Engineer: The target is a DUF2004 domain-containing protein from a Verrucomicrobiaceae bacterium, possibly just one domain of it. The binder is an antibody Fv, numbered sequentially along each chain.

Target sequence: MSRKKTEIIRKRTQTALDAIKSAHGTRGDEYGATLFVSHHLQEIPGEYWEEHCKTATPTPAQVLGLLELRSDFDDDDDDFSSFDFTLPGEATDYVLCVTINDDGEVEDISMES

Starting design: VH: QVQLQQSGAELVKPGASVKISCKASGYTITRIVMNWVKQRPGKGLEWIGQIHLAFGITNYNGKFKGKATLTADKSSSTAYMQFSSLTSEDSAVYFCAREPSYKSLAMDYWGQGTTLTVSS VL: DIQMTQTTSSLSASLGDRVSISCRASQDIDNYLNWYQQKPDGTVKLLIHYASELHSGVPSRFSGSGFGTDYSLTITNLEQEDIATYFCQQADVYPLTFGAGTKLEIK

Structure prediction before any mutation:
Amino acid sequence: MSRKKTEIIRKRTQTALDAIKSAHGTRGDEYGATLFVSHHLQEIPGEYWEEHCKTATPTPAQVLGLLELRSDFDDDDDDFSSFDFTLPGEATDYVLCVTINDDGEVEDISMES
Amino acid sequence: QVQLQQSGAELVKPGASVKISCKASGYTITRIVMNWVKQRPGKGLEWIGQIHLAFGITNYNGKFKGKATLTADKSSSTAYMQFSSLTSEDSAVYFCAREPSYKSLAMDYWGQGTTLTVSS
Amino acid sequence: DIQMTQTTSSLSASLGDRVSISCRASQDIDNYLNWYQQKPDGTVKLLIHYASELHSGVPSRFSGSGFGTDYSLTITNLEQEDIATYFCQQADVYPLTFGAGTKLEIK
């Protein structure tokens, strides 16, 4: 992986995480990060949250703070447009998918399986 | 590229049920919300409800709760709207309309419309 | 429910004219206001979303403005293709609601 490609991935990962945090709770994110948080707070036992957040009742910010990049990029990738995030410990089959256009702007945030 | 193809016109009797389909092509079903809209001549447009095609999450206009049922078949990229206990007030053109699930909050592509006539 | 009012039900104008179509919401809708065009053959297209953002592929002679409860759609340099009915729609609160429409005719 070239140094230039590694830096693009790092910058876009941070762009995606920032966009997720900013979108949560907004009207245009009803089925994105907002749904991801509410779904998993409802479906995952409090024991998981105690382990990972030190509380059985984490805030949305604490849940989103746990997100880990799941996307795998190789040397043949040139567009770096789709970034999948999920919760640690294989707690869910769902991902929060962020798409980024050629201009480096976030186009979509969606919960996907 | 994006296309919404609705099922054909329906002529039915009062008290019957009908199911109208809307097949989506040219995009990923997991990222859209399908809206349904009623149009009667001189009555304007009424929002019936919406369904998220991937998760089946629905939201209804209370006026149409109990009258309309929204479903989706993820494998065929098709949304359905079923009416029950039809009356002449249900005679209208019905549209499906796509709303991207992120940020847009607008119905950016519409189907061609399905005319329903309820005649005794 | 939010009531959307388009007080002008029909409007006549000449080719090349500038027209504005008004829409009022019964409460503040925070710019969650869309404009749609319905052609005489029944086809519907999105023109404007979020009060003033032009939808992809829509000619720049269409524009939206307003805030709070009061919104307008402006069409400049009217063309024959602009013969249609124009609807506003609020996206702030469920149920989603539409104005009654304004029919534009070219004399």

What is the site like?

Analyst: It combines a target loop carrying R27, G28, E30 and Y31 with an acidic strand that includes E107, D108, I109 and S110. All structures and changes in binding here are computed, not measured.

Engineer: The first trial is heavy F55L/light Y32W. Heavy F55 rests against target L35, Y94 and M111, and light Y32 against target R27. What happens?

Analyst: The pair is predicted to boost binding and becomes the running best. Heavy L55 only grazes those partners, while light W32 still lies against R27. A broader ring may suit the arginine, though neither substitution is tested alone.

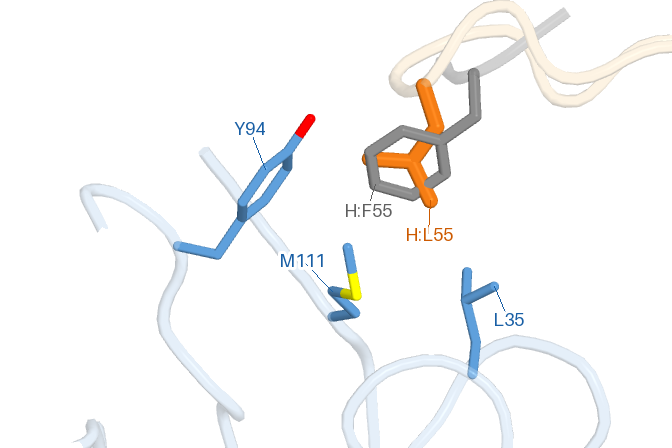
Heavy F55L beside target L35, Y94 and M111, with the old side chain gray, the new one orange and target residues blue. The close-ups each come from a single predicted structure, whose polar contacts are dashed; a bond that most other predictions lack is treated as absent in the text.

Engineer: What about heavy R31P/S101A/Y102N? R31 contacts target S110 and forms salt bridges with D108 and E112, S101 touches target Y31, and Y102 lies along target E107, D108 and I109.

Analyst: Computed binding goes down sharply, and no reliable pose emerges. Losing both a positive charge and a ring beside the acidic strand is a plausible cause, but the blame cannot be divided.

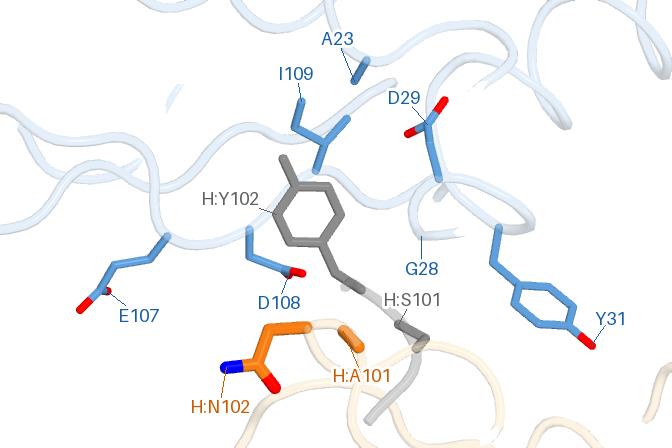
Heavy Y102N and S101A, laid onto the earlier design's pose, near target Y31, E107, D108 and I109.

Engineer: Then heavy I32Y/heavy S101Q/light D92G. I32 has no stable target contact, S101 touches target Y31, and D92 makes a backbone hydrogen bond to target R27.

Analyst: This is predicted to bind more tightly, so all three carry forward. Heavy Q101 keeps Y31 and hydrogen-bonds to target D108 and S110. Heavy Y32 makes no lasting contact, and light G92 only brushes R27. Heavy R31 also gains a hydrogen bond to target T99, and heavy Y102 reaches target V106. Glutamine's longer reach may help, though it is not isolated here.

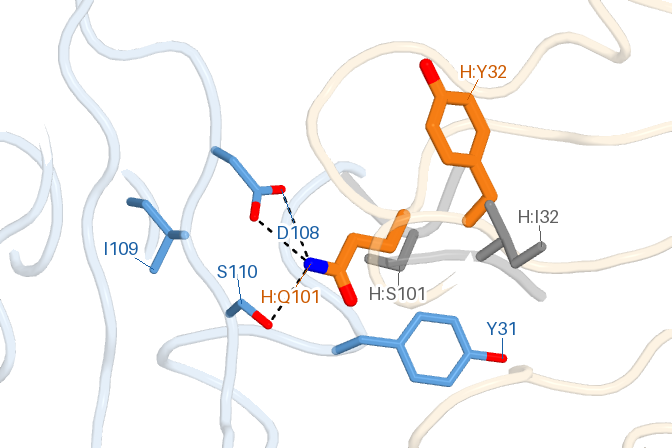
Heavy S101Q and I32Y with target Y31, D108, I109 and S110.

Engineer: Heavy E99 has no consistent contact with the target. What does heavy E99L do?

Analyst: It is superior by the score and joins the running best. L99 makes no steady contact either, and the hydrogen bonds from heavy R31 to target T99 and heavy Q101 to target S110 disappear. Contacts don't explain the gain; shedding a negative charge near an acidic target might.

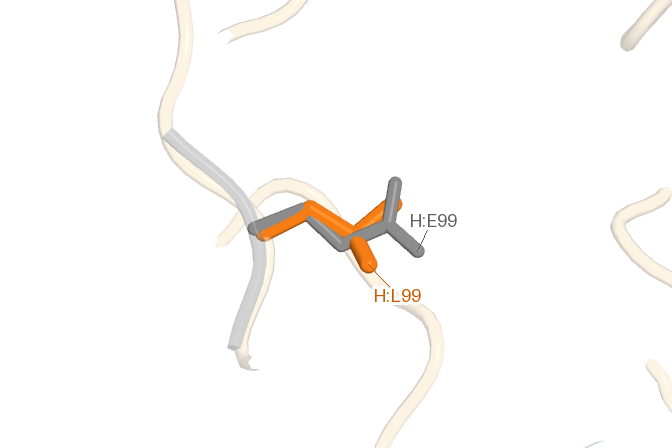
Heavy E99L, with no target residue close enough to draw.

Engineer: And heavy V33P/Y102F? V33 touches target Y31, and Y102 covers target V106 through I109.

Analyst: Together they are predicted to diminish binding, so both are dropped. P33 keeps Y31, while F102 keeps the strand and adds target A23 and a backbone hydrogen bond to G28. Around target D108, heavy Y32 gains a hydrogen bond, but heavy Q101 loses one and heavy R31 loses packing. That rearrangement may be the cost, and either substitution could cause it.

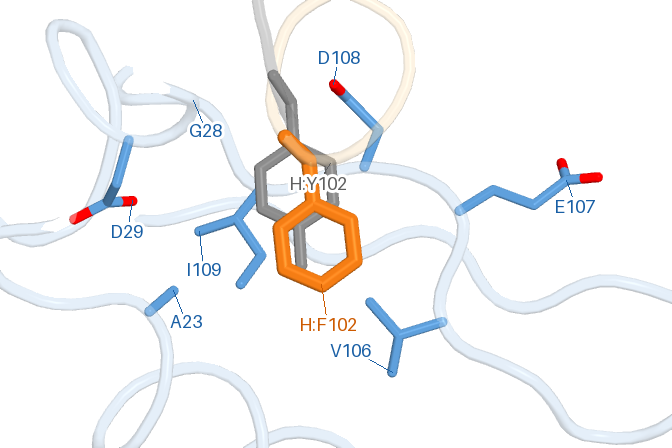
Heavy Y102F near target A23, G28 and V106 through I109.

Engineer: Light A91 hydrogen-bonds to target R27 through its backbone. How does light A91L fare?

Analyst: Computed binding goes up, and the leucine is kept. Its backbone bond persists, light G92 loses one to R27, and heavy Q101 regains its bond to target S110. Leucine adds no target contact of its own, so it may work by filling space and steadying nearby loops.

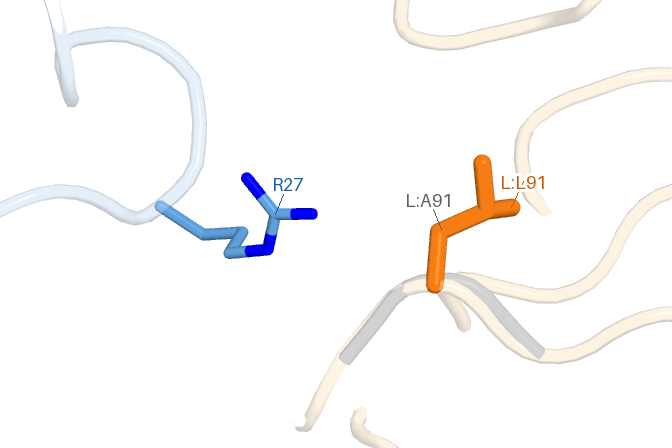
Light A91L beside target R27.

Engineer: What if that leucine, with its backbone bond to target R27, is replaced in light L91Y?

Analyst: The variant is inferior by the score, and leucine stays. Y91 keeps the bond, but heavy Q101 loses its link to target S110. A rigid ring may fit this space less well.

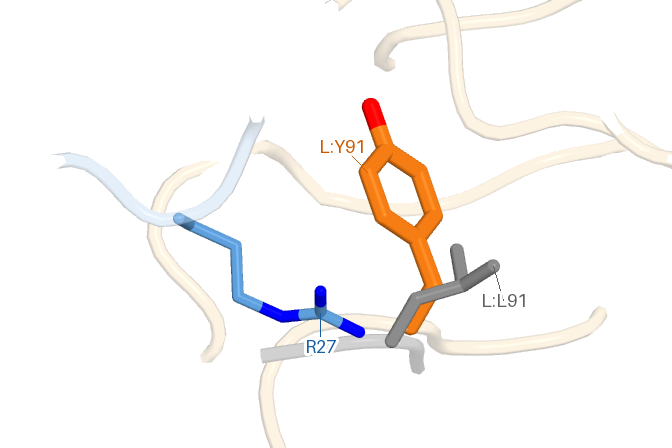
Light L91Y beside target R27.

Engineer: Next is heavy L105E/light G92S. L105 sits against target R27 and G28, and G92 hardly meets R27.

Analyst: It is predicted to bind far more weakly. Neither new residue holds a target contact. Heavy R31 loses its salt bridge to target D108, and heavy Q101 trades target S110 for the backbone of I109. Swapping nonpolar packing for a charge probably hurts, though the serine may contribute.

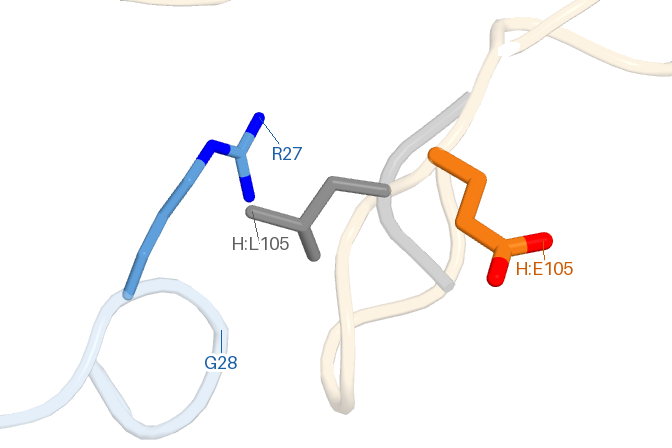
Heavy L105E near target R27 and G28.

Engineer: Heavy Q101 touches target Y31 and hydrogen-bonds to target D108 and S110. What comes of heavy Q101L?

Analyst: Computed binding goes down, so glutamine remains. L101 retains only Y31, while heavy I57 slips off Y31 and heavy Y102 off target V106. Leucine's side chain cannot hydrogen-bond, which suggests that the amide's polar contacts matter.

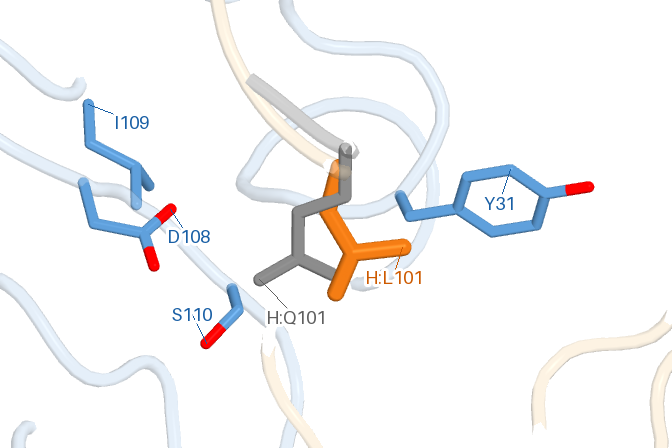
Heavy Q101L with target Y31, D108, I109 and S110.

Engineer: Consider heavy Q101R/light L91W. Q101 spans target Y31, D108 and S110, and L91 has its backbone bond to target R27.

Analyst: That is far inferior by the score. Yet heavy R101 forms salt bridges with target D108 and E112 and bonds to S110, and light W91 keeps its bond and leans on R27. However, R101 and heavy I57 leave target Y31, and heavy L105 leaves target G28. Either bulky newcomer may be disturbing the hold on the loop.

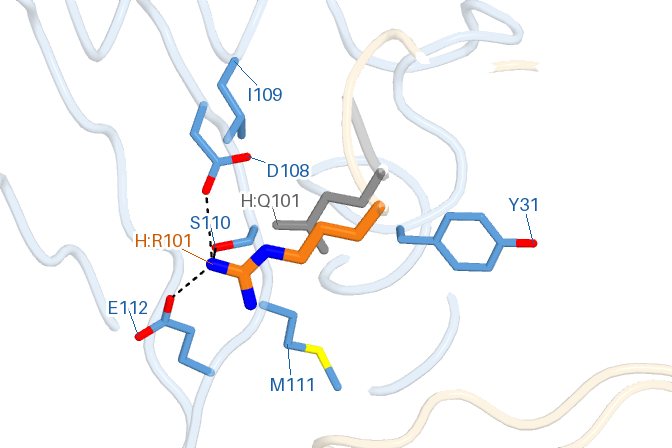
Heavy Q101R near target Y31, D108, S110 and E112.

Engineer: Light Y94 lies against target R27 and E30 and hydrogen-bonds to E30. What about light Y94V?

Analyst: It is predicted to diminish binding and is not kept. V94 barely reaches R27 and loses E30, presumably because it is short and has no hydroxyl. Heavy R31 also switches its salt bridge from target D108 to E107, and heavy Q101 moves from target S110 to the I109 backbone.

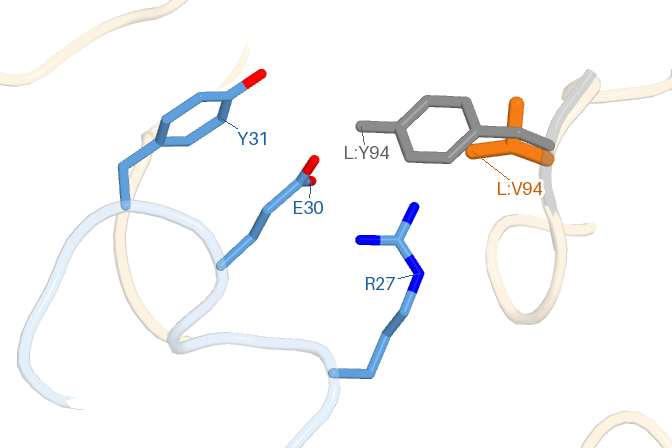
Light Y94V near target R27, E30 and Y31.

Engineer: How about light L91F, where leucine's backbone bonds to target R27?

Analyst: The design is predicted to bind more weakly. F91 only skims R27, and the backbone bond passes to light G92. Since tyrosine also falls short, the ring's shape seems a likelier problem than its hydroxyl.

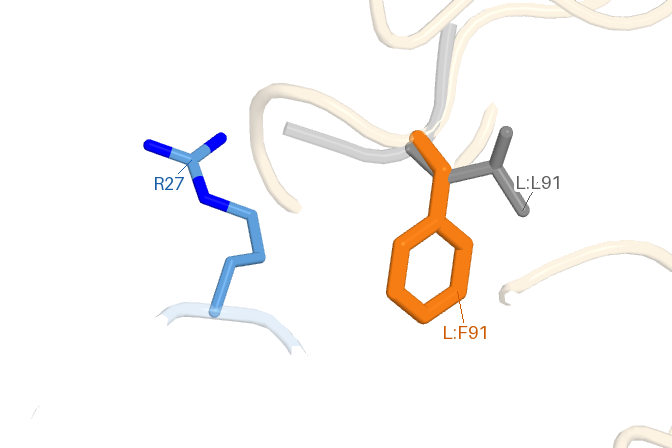
Light L91F beside target R27.

Engineer: Then heavy Y102E/light Y94H. The heavy tyrosine covers target V106 through I109, and the light one contacts target R27 and E30.

Analyst: Computed binding goes down steeply, with no trustworthy pose to inspect. Glutamate could be repelled by target E107 and D108, and histidine may not reach E30, but their effects cannot be separated.

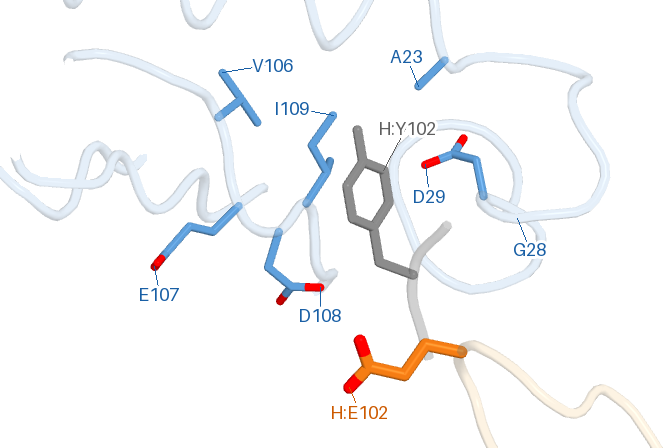
Heavy Y102E with target V106, E107, D108 and I109.

Engineer: What of heavy H52F/heavy Q101G/light H55Q? H52 touches target Y31, Q101 spans target Y31, D108 and S110, and H55 has no regular target contact.

Analyst: The set is inferior by the score. Heavy F52 keeps Y31, light Q55 still makes no steady contact, and heavy G101 just grazes target G28 and Y31. Heavy L55 gains target Y94, M111 and E112, while heavy I57 loses Y31. The missing glutamine bonds are a likely factor, as with Q101L, though not isolated.

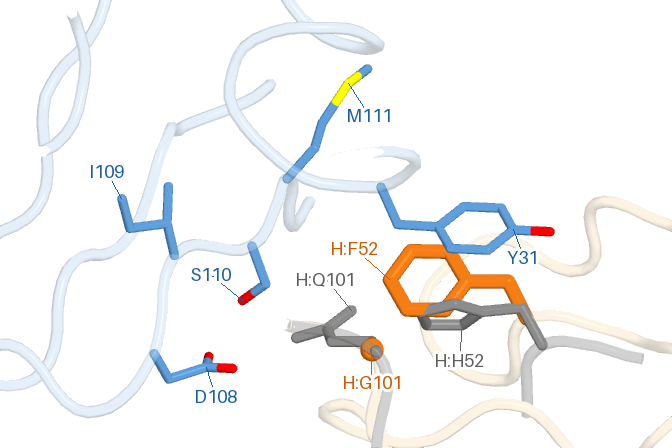
Heavy Q101G and H52F near target Y31, D108 and S110.

Engineer: And heavy Y102K, replacing the ring that lies along target V106 through I109?

Analyst: It is predicted to diminish binding greatly. K102 forms a salt bridge with target D108 and bonds to the I109 backbone, but the pose shifts. Heavy R31 loses D108, and heavy H52 loses target Y31. Lysine may compete with R31 while failing to replace the ring's broad packing.

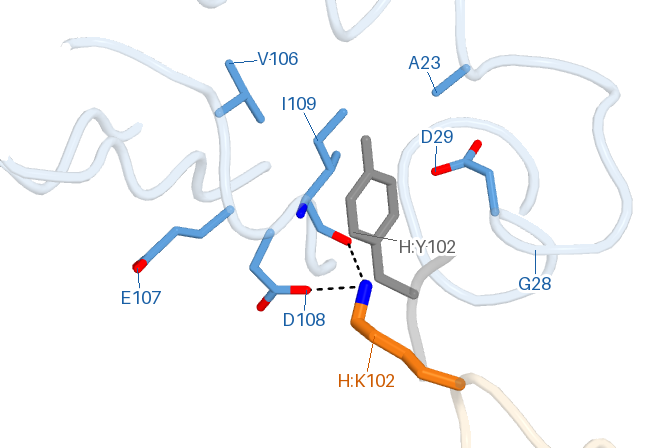
Heavy Y102K with target V106, E107, D108 and I109.

Engineer: Which design comes out best overall?

Analyst: The one carrying heavy I32Y/F55L/E99L/S101Q and light Y32W/A91L/D92G. It is predicted to bind far more tightly than the start, with a confidently modelled interface.

Final design: VH: QVQLQQSGAELVKPGASVKISCKASGYTITRYVMNWVKQRPGKGLEWIGQIHLALGITNYNGKFKGKATLTADKSSSTAYMQFSSLTSEDSAVYFCARLPQYKSLAMDYWGQGTTLTVSS VL: DIQMTQTTSSLSASLGDRVSISCRASQDIDNWLNWYQQKPDGTVKLLIHYASELHSGVPSRFSGSGFGTDYSLTITNLEQEDIATYFCQQLGVYPLTFGAGTKLEIK

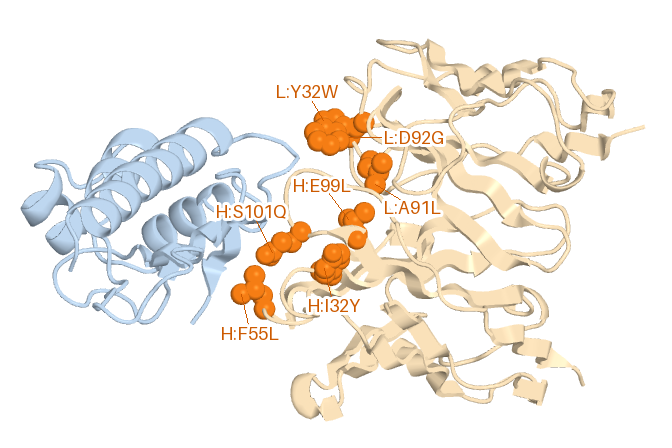
The whole final complex, with the target pale blue, the binder pale orange and side chains that differ from the start as orange spheres.

Engineer: So what does this target want from a binder?

Analyst: Along the target strand, the predictions favor a positive heavy R31 at D108, a neutral amide at heavy 101 bonding to D108 and S110, and tyrosine at heavy 102 covering V106 through I109. Heavy V33, Q50, H52 and I57 surround target Y31, and the heavy K103 backbone bonds to target G28. Around target R27, the favored design has light W32, nonpolar heavy L105 and a light Y94 that also bonds to target E30. Leucine is preferred at light 91 and heavy 99, although neither side chain packs steadily against the target.

The predictions argue against rings at light 91, a short residue at light 94, losing the amide at heavy 101, and charge at heavy 102 or probably heavy 105. Even on this acidic surface, they do not favor new salt bridges that come at the expense of existing packing.